Q: How does an antibody grip a site made of strands and loops, where acidic and basic side chains mingle with a few hydrophobic ones? The target is a PaaI family thioesterase from Salibacter, and the binder is an Fv.

Target: MKQDHLKKLENLYYAAPINEALNPTISISEKRTTIEQFIGQSQCHAGNFAHGSVIFKLLDDAAYFAAATSQTEFFLVTASYDIKFKNPAPVGRYKAIGELIDSSGRMLTAESKVIDENEQVIAKGKGLFIPTKQPLSDLAGYSS

Starting design: VH: EVQLVESGGGLVKPGGSLKLSCTASGFTFSKYAMSWVRQTPEKRLEWVAFIGKDGDNIYYPDTVKGRFTISRDNAENTLYLQMSSLKSEDTAIYYCARHHKFALDYWGLGTTLTVSS VL: DIQMTQSPSSLSASLGGRVTITCKASQDLPNFLAWYQHKPGKGPRLLIHYADNLEPGIPSRFSGSGSGRDYSFSISNLEPEDVATYYCLQSLLGRSFGAGTKLELK

Predicted complex (target, then binder):
């Protein structure tokens, strides 16, 4: 049951249209998500570093899916996310790590960070996530 | 050429303390995260501490958390491991290692810690 | 905690032969796996990173493969210098090593 949920969440991530062109890899375990992605030149701003929105997507997805491990029934949405950008991100390979911090109330709190190949922190932050009324079972991508 | 040289190992009684050093040369030390890894008498490799390039982003496994402190001095190209409340299980060869390519690409020769009564 | 199960613990093979060592992870690694050679009196030597990328200067008779949870390391045309202990390392979350495989020649 629990492991089936985690695999279905990975499939849901891959089914999202926004991820199709990015070729990311996700690995989900209880309360934790890791995403790997190569950031190419087409994702850079005029200063030749990854656009802040690209870094935020990695942070949000990692925190979101870490929180989603604790929610087996309903689709979550991001209510807010507080970002701290630490270092610029040139073209290259990145790892995002998300961790569920608190699921005791209506809102779920998760943290995430993006790191480069040398383990340097690019950005980090904390997100708040809320369950919607939409059942996960209604989502075609939430399947084995 | 990349060189990592550990020092400070020795014989210590249980409950004692010891500080290890690792001097780096042949690369820009301040651009790389570093780790300490130990090899037990049973030939098992255990990752015991991680530190980011700026001295932040520090991680320890539960087996040493609260007893070991990793630190670095980028001006002196030196990595440290302060160990306290030592146990017989801490007996090992201690290596410093550099992070690159999501792996540990260069290691020192190691320094030996023996914890024995 | 990501646990790595490495097998076999030891093996003996003939010069010119071929050996395969495996590591199984407790969760998918998306290729965050490396292979190391360790000889007495020396530090471990990185052979392969990211599951199958051979390090510069490492002979092509060394290879890595696998995905997900299951990874393999092979040495073909065994030479006397290959006598060592070999380890896998996962680098997805924290760092965990396999228990090691001691390779000896007959």
């Amino acid at each position: 049951m629990k492991q089936d949920h985690l695999k279905k969440l990975e499939n849901l991530y891959y089914a999202a249209p926004i991820n199709e062109a990015l070729n990311p890899t996700i690995s989900i375990s209880e309360k934790r998500t890791t995403i790997e992605q190569f950031i190419g030149q087409s994702q850079c701003h005029a200063g030749n570093f990854a656009h802040g929105s690209v870094i935020f997507k990695l942070l949000d997805d990692a925190a979101y899916f870490a929180a989603a491990t604790s929610q087996t029934e309903f689709f979550l949405v991001t209510a807010s996310y507080d970002i701290k950008f630490k270092n610029p991100a040139p073209v290259g390979r990145y790892k995002a790590i998300g961790e569920l911090i608190d699921s005791s109330g209506r809102m779920l709190t998760a943290e995430s960070k993006v790191i480069d190949e040398n383990e340097q922190v690019i950005a980090k932050g904390k997100g708040l996530f809320i369950p919607t009324k939409q059942p996960l079972s209604d989502l075609a991508g939430y399947s084995s | 050429e990349v060189q990592l040289v550990e020092s400070g190992g020795g014989l210590v009684k249980p409950g004692g303390s010891l500080k290890l050093s690792c001097t780096a040369s042949g690369f820009t030390f301040s651009k790389y995260a570093m780790s300490w890894v130990r090899q037990t008498p049973e030939k098992r490799l255990e990752w015991v501490a991680f530190i980011g390039k700026d001295g932040d982003n520090i991680y320890y496994p539960d087996t040493v958390k609260g007893r070991f402190t990793i630190s670095r001095d980028n001006a002196e190209n030196t990595l440290y491991l302060q160990m306290s409340s030592l146990k017989s299980e801490d007996t090992a060869i201690y290596y410093c290692a550099r992070h690159h390519k999501f792996a540990l690409d260069y290691w020192g020769l190691g320094t030996t810690l023996t914890v024995s009564s | 905690d990501i646990q790595m199960t490495q097998s076999p613990s030891s093996l003996s093979a003939s010069l010119g032969g071929r050996v395969t060592i495996t590591c199984k992870a407790s969760q998918d690694l998306p290729n965050f796996l490396a292979w190391y050679q360790h000889k007495p009196g020396k530090g471990p030597r990185l052979l392969i990173h990211y599951a199958d990328n051979l390090e510069p200067g490492i002979p092509s008779r060394f290879s890595g493969s696998g995905s997900g949870r299951d990874y393999s390391f092979s040495i073909s045309n065994l030479e006397p210098e290959d006598v060592a202990t070999y380890y896998c390392l996962q680098s997805l979350l924290g760092r965990s090593f396999g228990a090691g495989t001691k390779l000896e020649l007959k």

A: It has to match shape and charge while compensating polar groups for the water they lose. All structures and binding outcomes here are computed predictions, not assay measurements. Numbering is sequential along each chain. Binder residues carry VH or VL, and all others belong to the target. Each mutant is made from, and compared with, the incumbent, the best design so far.

Q: VL Q27 hydrogen-bonds to the target's S27 and S29. Is predicted binding worse or better with Q to T at position 27?

A: Worse. The model cannot place this mutant reliably. Threonine may be too short to reach the serines.

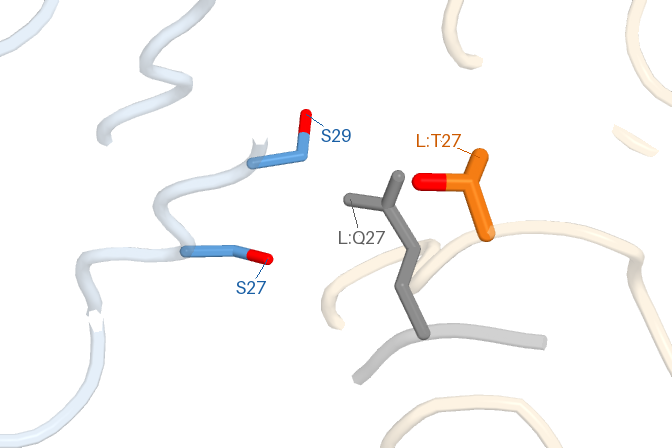
Q to T at VL position 27, with the old side chain gray, the new one orange, and target S27 and S29 blue. These views use one predicted model apiece and draw its polar contacts as dashes; the text follows the consensus of the predictions, so the two can differ.

Q: VH H100 hydrogen-bonds to N118. What does H to Y at position 100 do to predicted affinity?

A: Reduces it. No dependable binding mode emerges. The longer tyrosine probably cannot reproduce histidine's hydrogen bond.

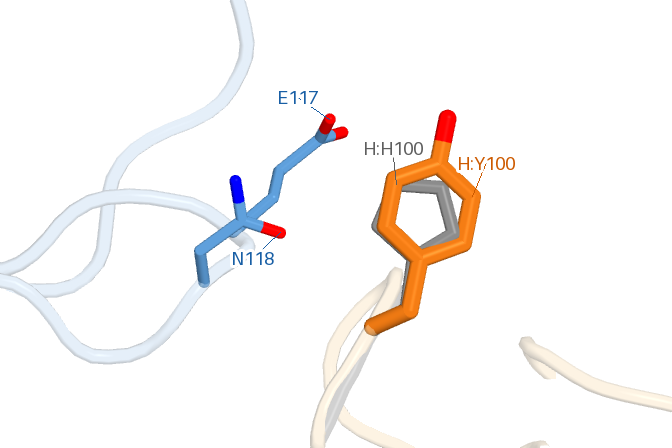
H to Y at VH position 100, with target E117 and N118.

Q: VL L92 rests against T34, and its backbone hydrogen-bonds to K95. Does L to I at position 92 make the modelled association less stable?

A: Yes, it becomes less stable, and the docking is uncertain. Branching next to the backbone may disturb the loop's fit.

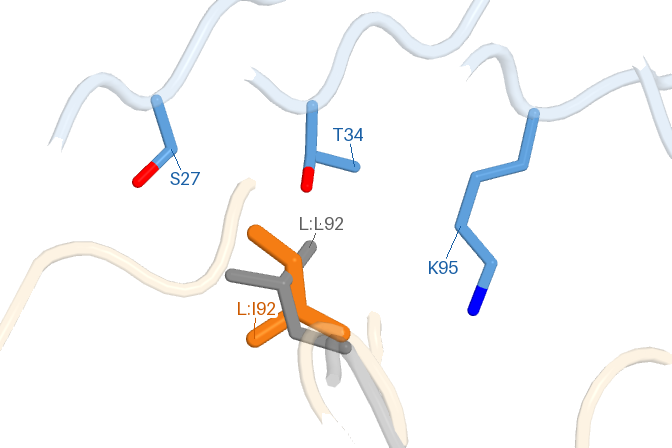
L to I at VL position 92, with target S27, T34 and K95.

Q: VH F102 lies against R93, K95, D116 and E117, with a backbone-to-backbone hydrogen bond to E117. How does F to L at position 102 alter the computed interaction?

A: It is diminished, and no trustworthy arrangement appears. Leucine probably lacks the broad face needed to cover these residues.

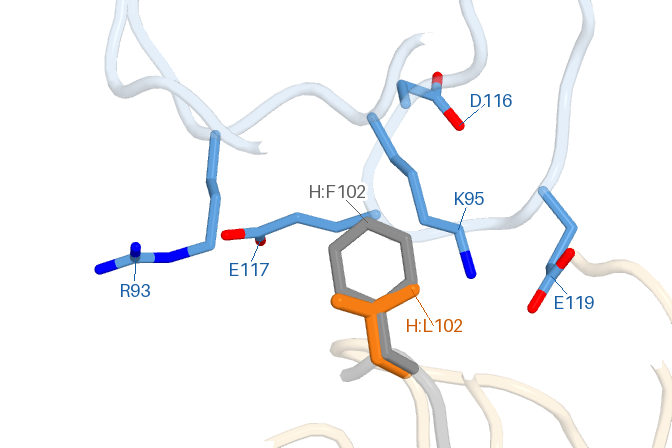
F to L at VH position 102, with target R93, K95, D116, E117 and E119.

Q: VH F50 packs against E119. Will F to Y at position 50 let the binder engage more strongly in the model?

A: No, less strongly. Its placement is unresolved, so a poor fit for the added hydroxyl is only a guess.

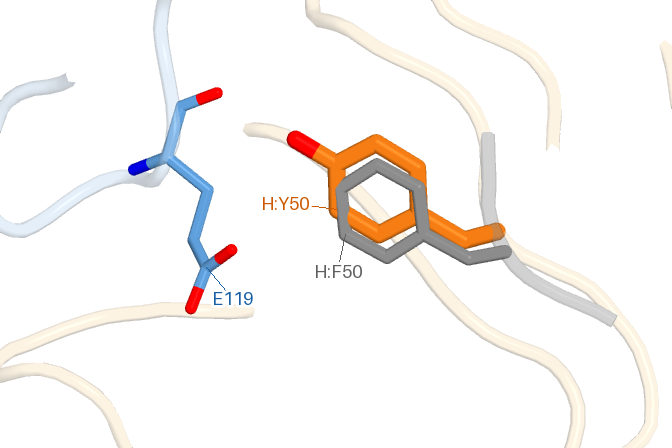
F to Y at VH position 50, with target E119.

Q: VH N57 only grazes V121. Would N to E at position 57 be expected to mature affinity?

A: Yes, predicted affinity rises greatly, and this mutant becomes the incumbent. VH E57 forms salt bridges with K86 and K124 and packs against V121, while VH D56 gains a bridge to K86. A carboxylate with this reach appears to suit the pair of lysines.

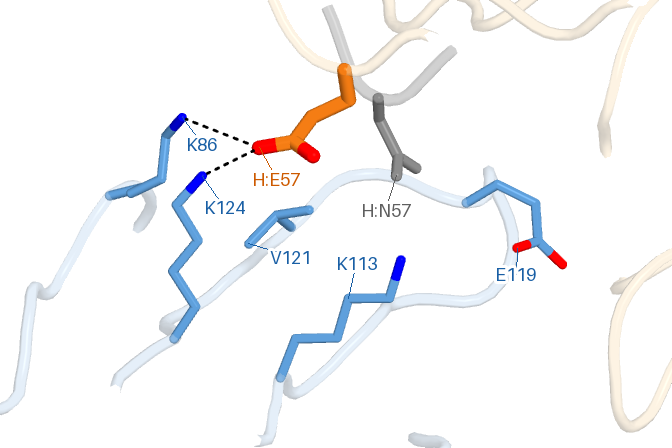
N to E at VH position 57, with target K86, K113, E119, V121 and K124.

Q: VL F32 sits against E36 and K95. Is predicted binding worse or better with F to Y at position 32?

A: Worse. Tyrosine keeps both contacts, VH F102 gains I115, and close approaches between like charges disappear at VL D28 and VL R95. The contacts do not explain the loss.

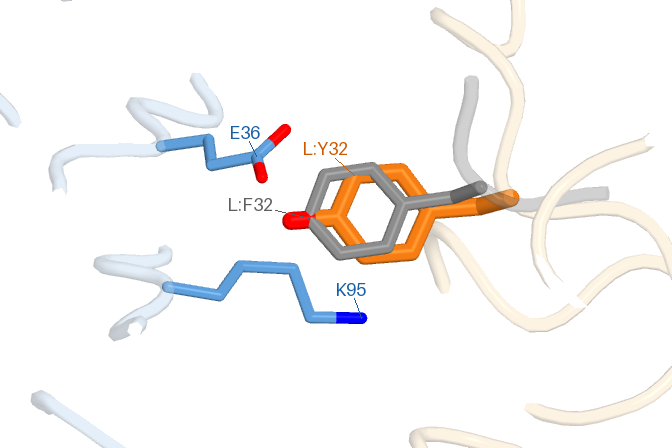
F to Y at VL position 32, with target E36 and K95.

Q: VH F50 leans on E119. What does F to G at position 50 do to computed affinity?

A: Reduces it. Glycine makes no lasting target contact, and VL Y50 loses a hydrogen bond to R93. Since tyrosine also fares worse at VH position 50, a plain phenyl ring seems to fit best.

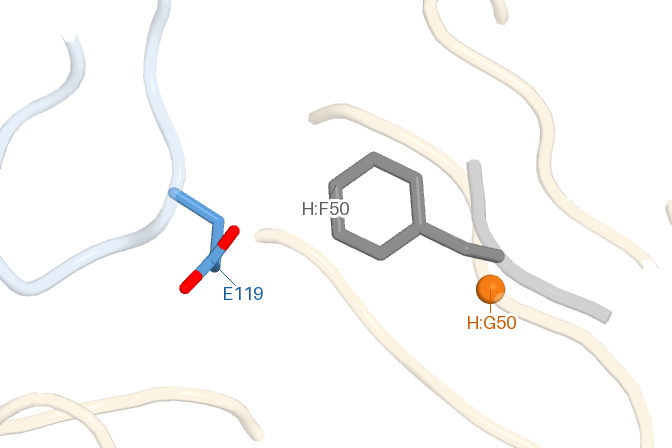
F to G at VH position 50, with target E119.

Q: VH H99 also contacts E119. Does H to K at position 99 make the modelled association less stable?

A: Yes, far less stable, with no reliable docked structure. Lysine looks like a natural partner for glutamate, but this spot may need a compact ring more than a charge.

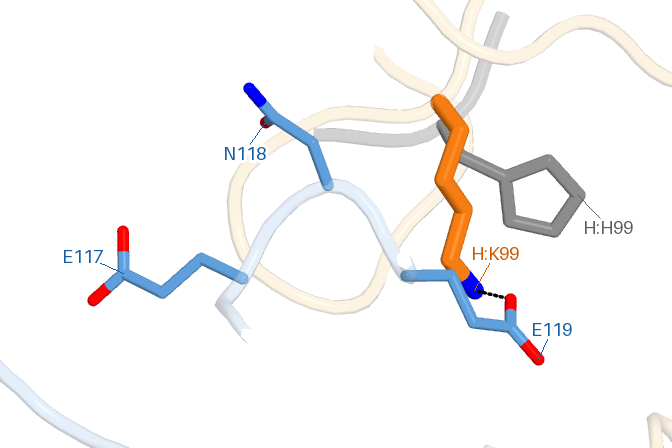
H to K at VH position 99, with target E117, N118 and E119.

Q: VH G52 has no consistent target contact. How does G to D at position 52 alter the predicted interaction?

A: It is enhanced, and the replacement joins VH E57 in the incumbent. Aspartate only brushes K86 and Q120. Attraction to the lysine is plausible, though such faint contacts do not establish the cause.

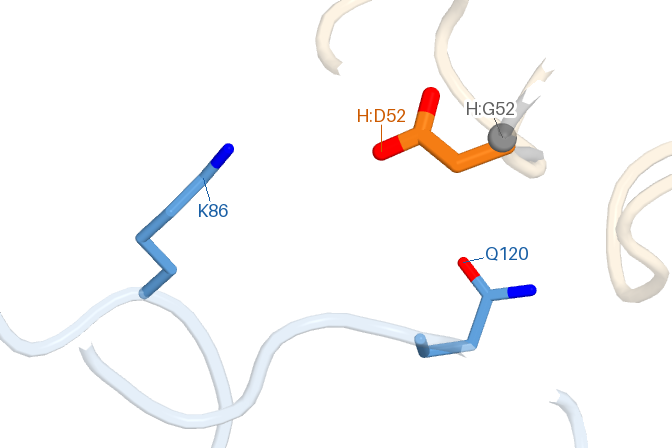
G to D at VH position 52, with target K86 and Q120.

Q: VH H99 still rests on E119. Will H to V at position 99 give stronger modelled engagement?

A: No, weaker. Valine touches N118 and E119, and some packing appears elsewhere, but VH D56 loses its bridge to K86 and VL R95 its packing against E119. Histidine's shape may help hold the surrounding interface in register.

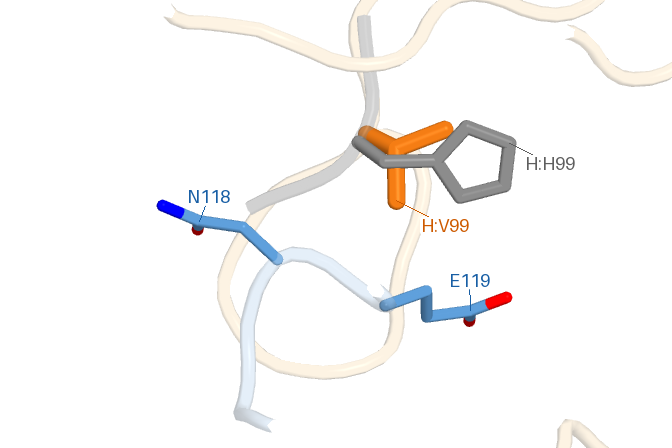
H to V at VH position 99, with target N118 and E119.

Q: VL G94 makes no persistent contact with the target. Would G to E at position 94 count as affinity-maturing in the predictions?

A: No, predicted affinity stays about flat, and the incumbent stands. Glutamate forms a salt bridge with R32, whose benefit may be offset by the cost of shedding water.

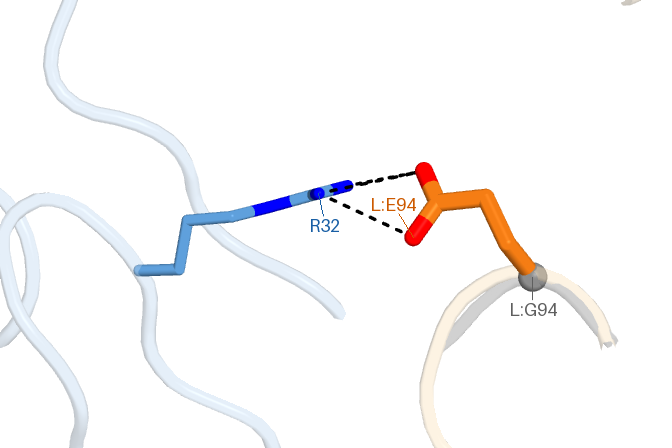
G to E at VL position 94, with target R32.

Q: VH F102 now covers R93, Y94, K95, D116 and E117, keeping its backbone bond to E117. Is predicted binding worse or better with F to W at position 102?

A: Neither; it is about the same, so phenylalanine stays. Tryptophan trades R93 for I115 and keeps the rest, while VL R95 stops packing against E119. Given the leucine result, a large aromatic face seems to be what matters.

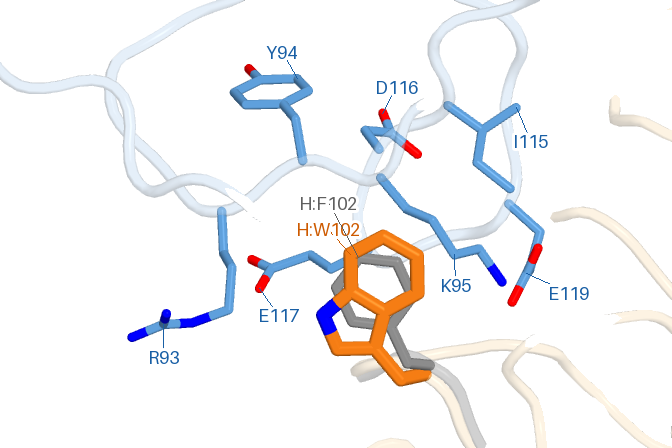
F to W at VH position 102, with target R93, Y94, K95, I115, D116 and E117.

Q: VH E57 bridges K86 and K124 and lies against V121. What does E to L at position 57 do to predicted affinity?

A: Reduces it sharply. Leucine forms no salt bridges and scarcely reaches V121. The VH D56 bridge to K86 and the VL R95 packing against E119 also go. The missing charge is the likely cause.

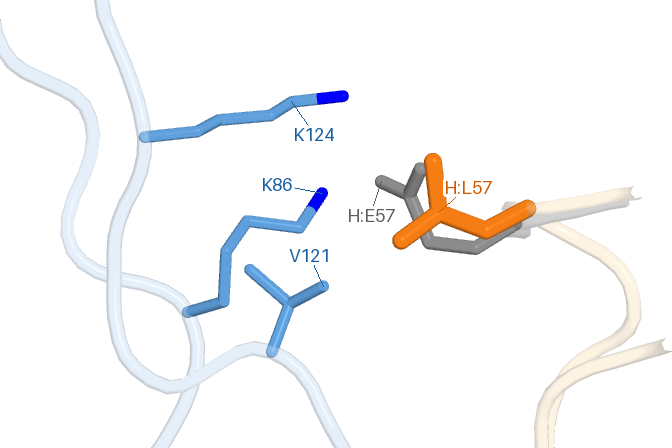
E to L at VH position 57, with target K86, V121 and K124.

Q: Starting from those same VH E57 contacts, does E to Y at position 57 make the computed association less stable?

A: Yes, much less stable. Tyrosine packs against V121 and K124, but the salt bridges vanish, including that of VH D56, and VH Y59 loses its hydrogen bond to K113. Packing apparently cannot stand in for charge here.

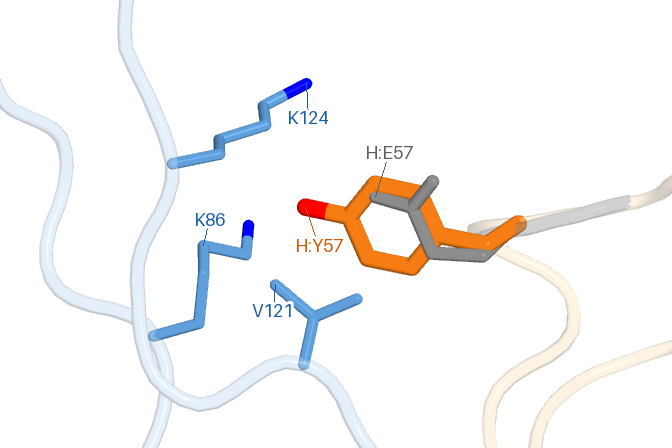
E to Y at VH position 57, with target K86, V121 and K124.

Q: VL L92 contacts T34. How does L to F at position 92 alter the modelled interaction?

A: It is greatly diminished. Phenylalanine touches S27 and T34 and makes a backbone hydrogen bond to K95, and VH Y32 gains N118, but VL L93 loses T34 and I97. The ring may displace its neighbor; with isoleucine also worse, the position appears sensitive to shape.

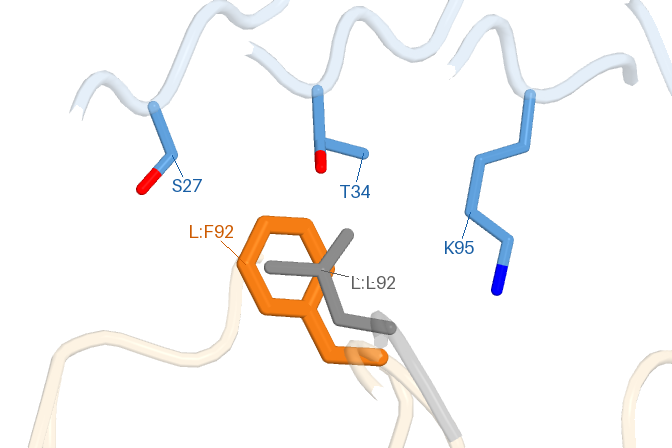
L to F at VL position 92, with target S27, T34 and K95.

Q: VL P30 rests on T25. Will P to L at position 30 let the binder engage more strongly in the model?

A: Yes, far more strongly, making this mutant the incumbent. Leucine spans T25, I26, S27, I35 and E36, while VL L92 gains S27 and VL L93 loses T34. It probably covers strand surface that proline cannot reach, and a freer backbone may help.

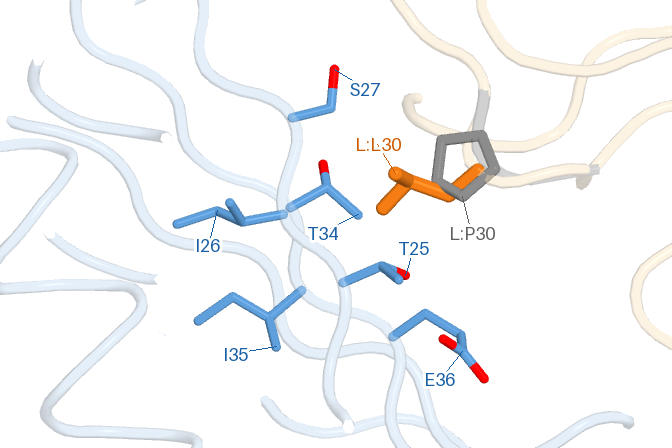
P to L at VL position 30, with target T25, I26, S27, T34, I35 and E36.

Q: Which design is best overall?

A: The one combining N to E at VH position 57, G to D at VH position 52, and P to L at VL position 30. It is predicted to bind far better than the start, with a confidently modelled interface.

Final design: VH: EVQLVESGGGLVKPGGSLKLSCTASGFTFSKYAMSWVRQTPEKRLEWVAFIDKDGDEIYYPDTVKGRFTISRDNAENTLYLQMSSLKSEDTAIYYCARHHKFALDYWGLGTTLTVSS VL: DIQMTQSPSSLSASLGGRVTITCKASQDLLNFLAWYQHKPGKGPRLLIHYADNLEPGIPSRFSGSGSGRDYSFSISNLEPEDVATYYCLQSLLGRSFGAGTKLELK

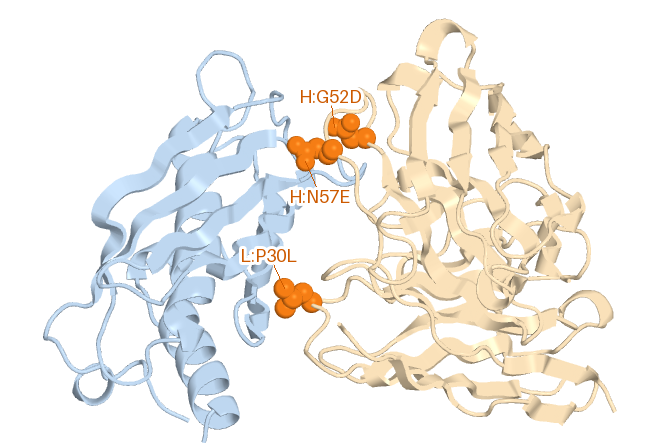
The final complex, with the target pale blue, the binder pale orange, and side chains that differ from the start as orange spheres.

Q: What does this target want from a binder?

A: The predictions favor acidic side chains in CDR-H2: above all VH E57 facing K86 and K124, with VH D56 and VH D52 near K86. Over the strands they favor leucine, at VL position 30 for broad coverage and at VL position 92 against T34.

Around the target's loop from D116 to Q120, they favor a large aromatic at VH position 102, either phenylalanine or tryptophan, and keeping VH F50, VH H99 and VH H100. They also favor keeping VL Q27 for its hydrogen bonds to the serines and VL F32 against E36 and K95.

They disfavor removing the charge at VH position 57, shrinking VH F50 or VH F102, adding a hydroxyl to VH F50 or VL F32, reshaping VL L92, and putting lysine or valine at VH position 99. An extra contact alone, even a salt bridge to R32, does not guarantee better predicted binding.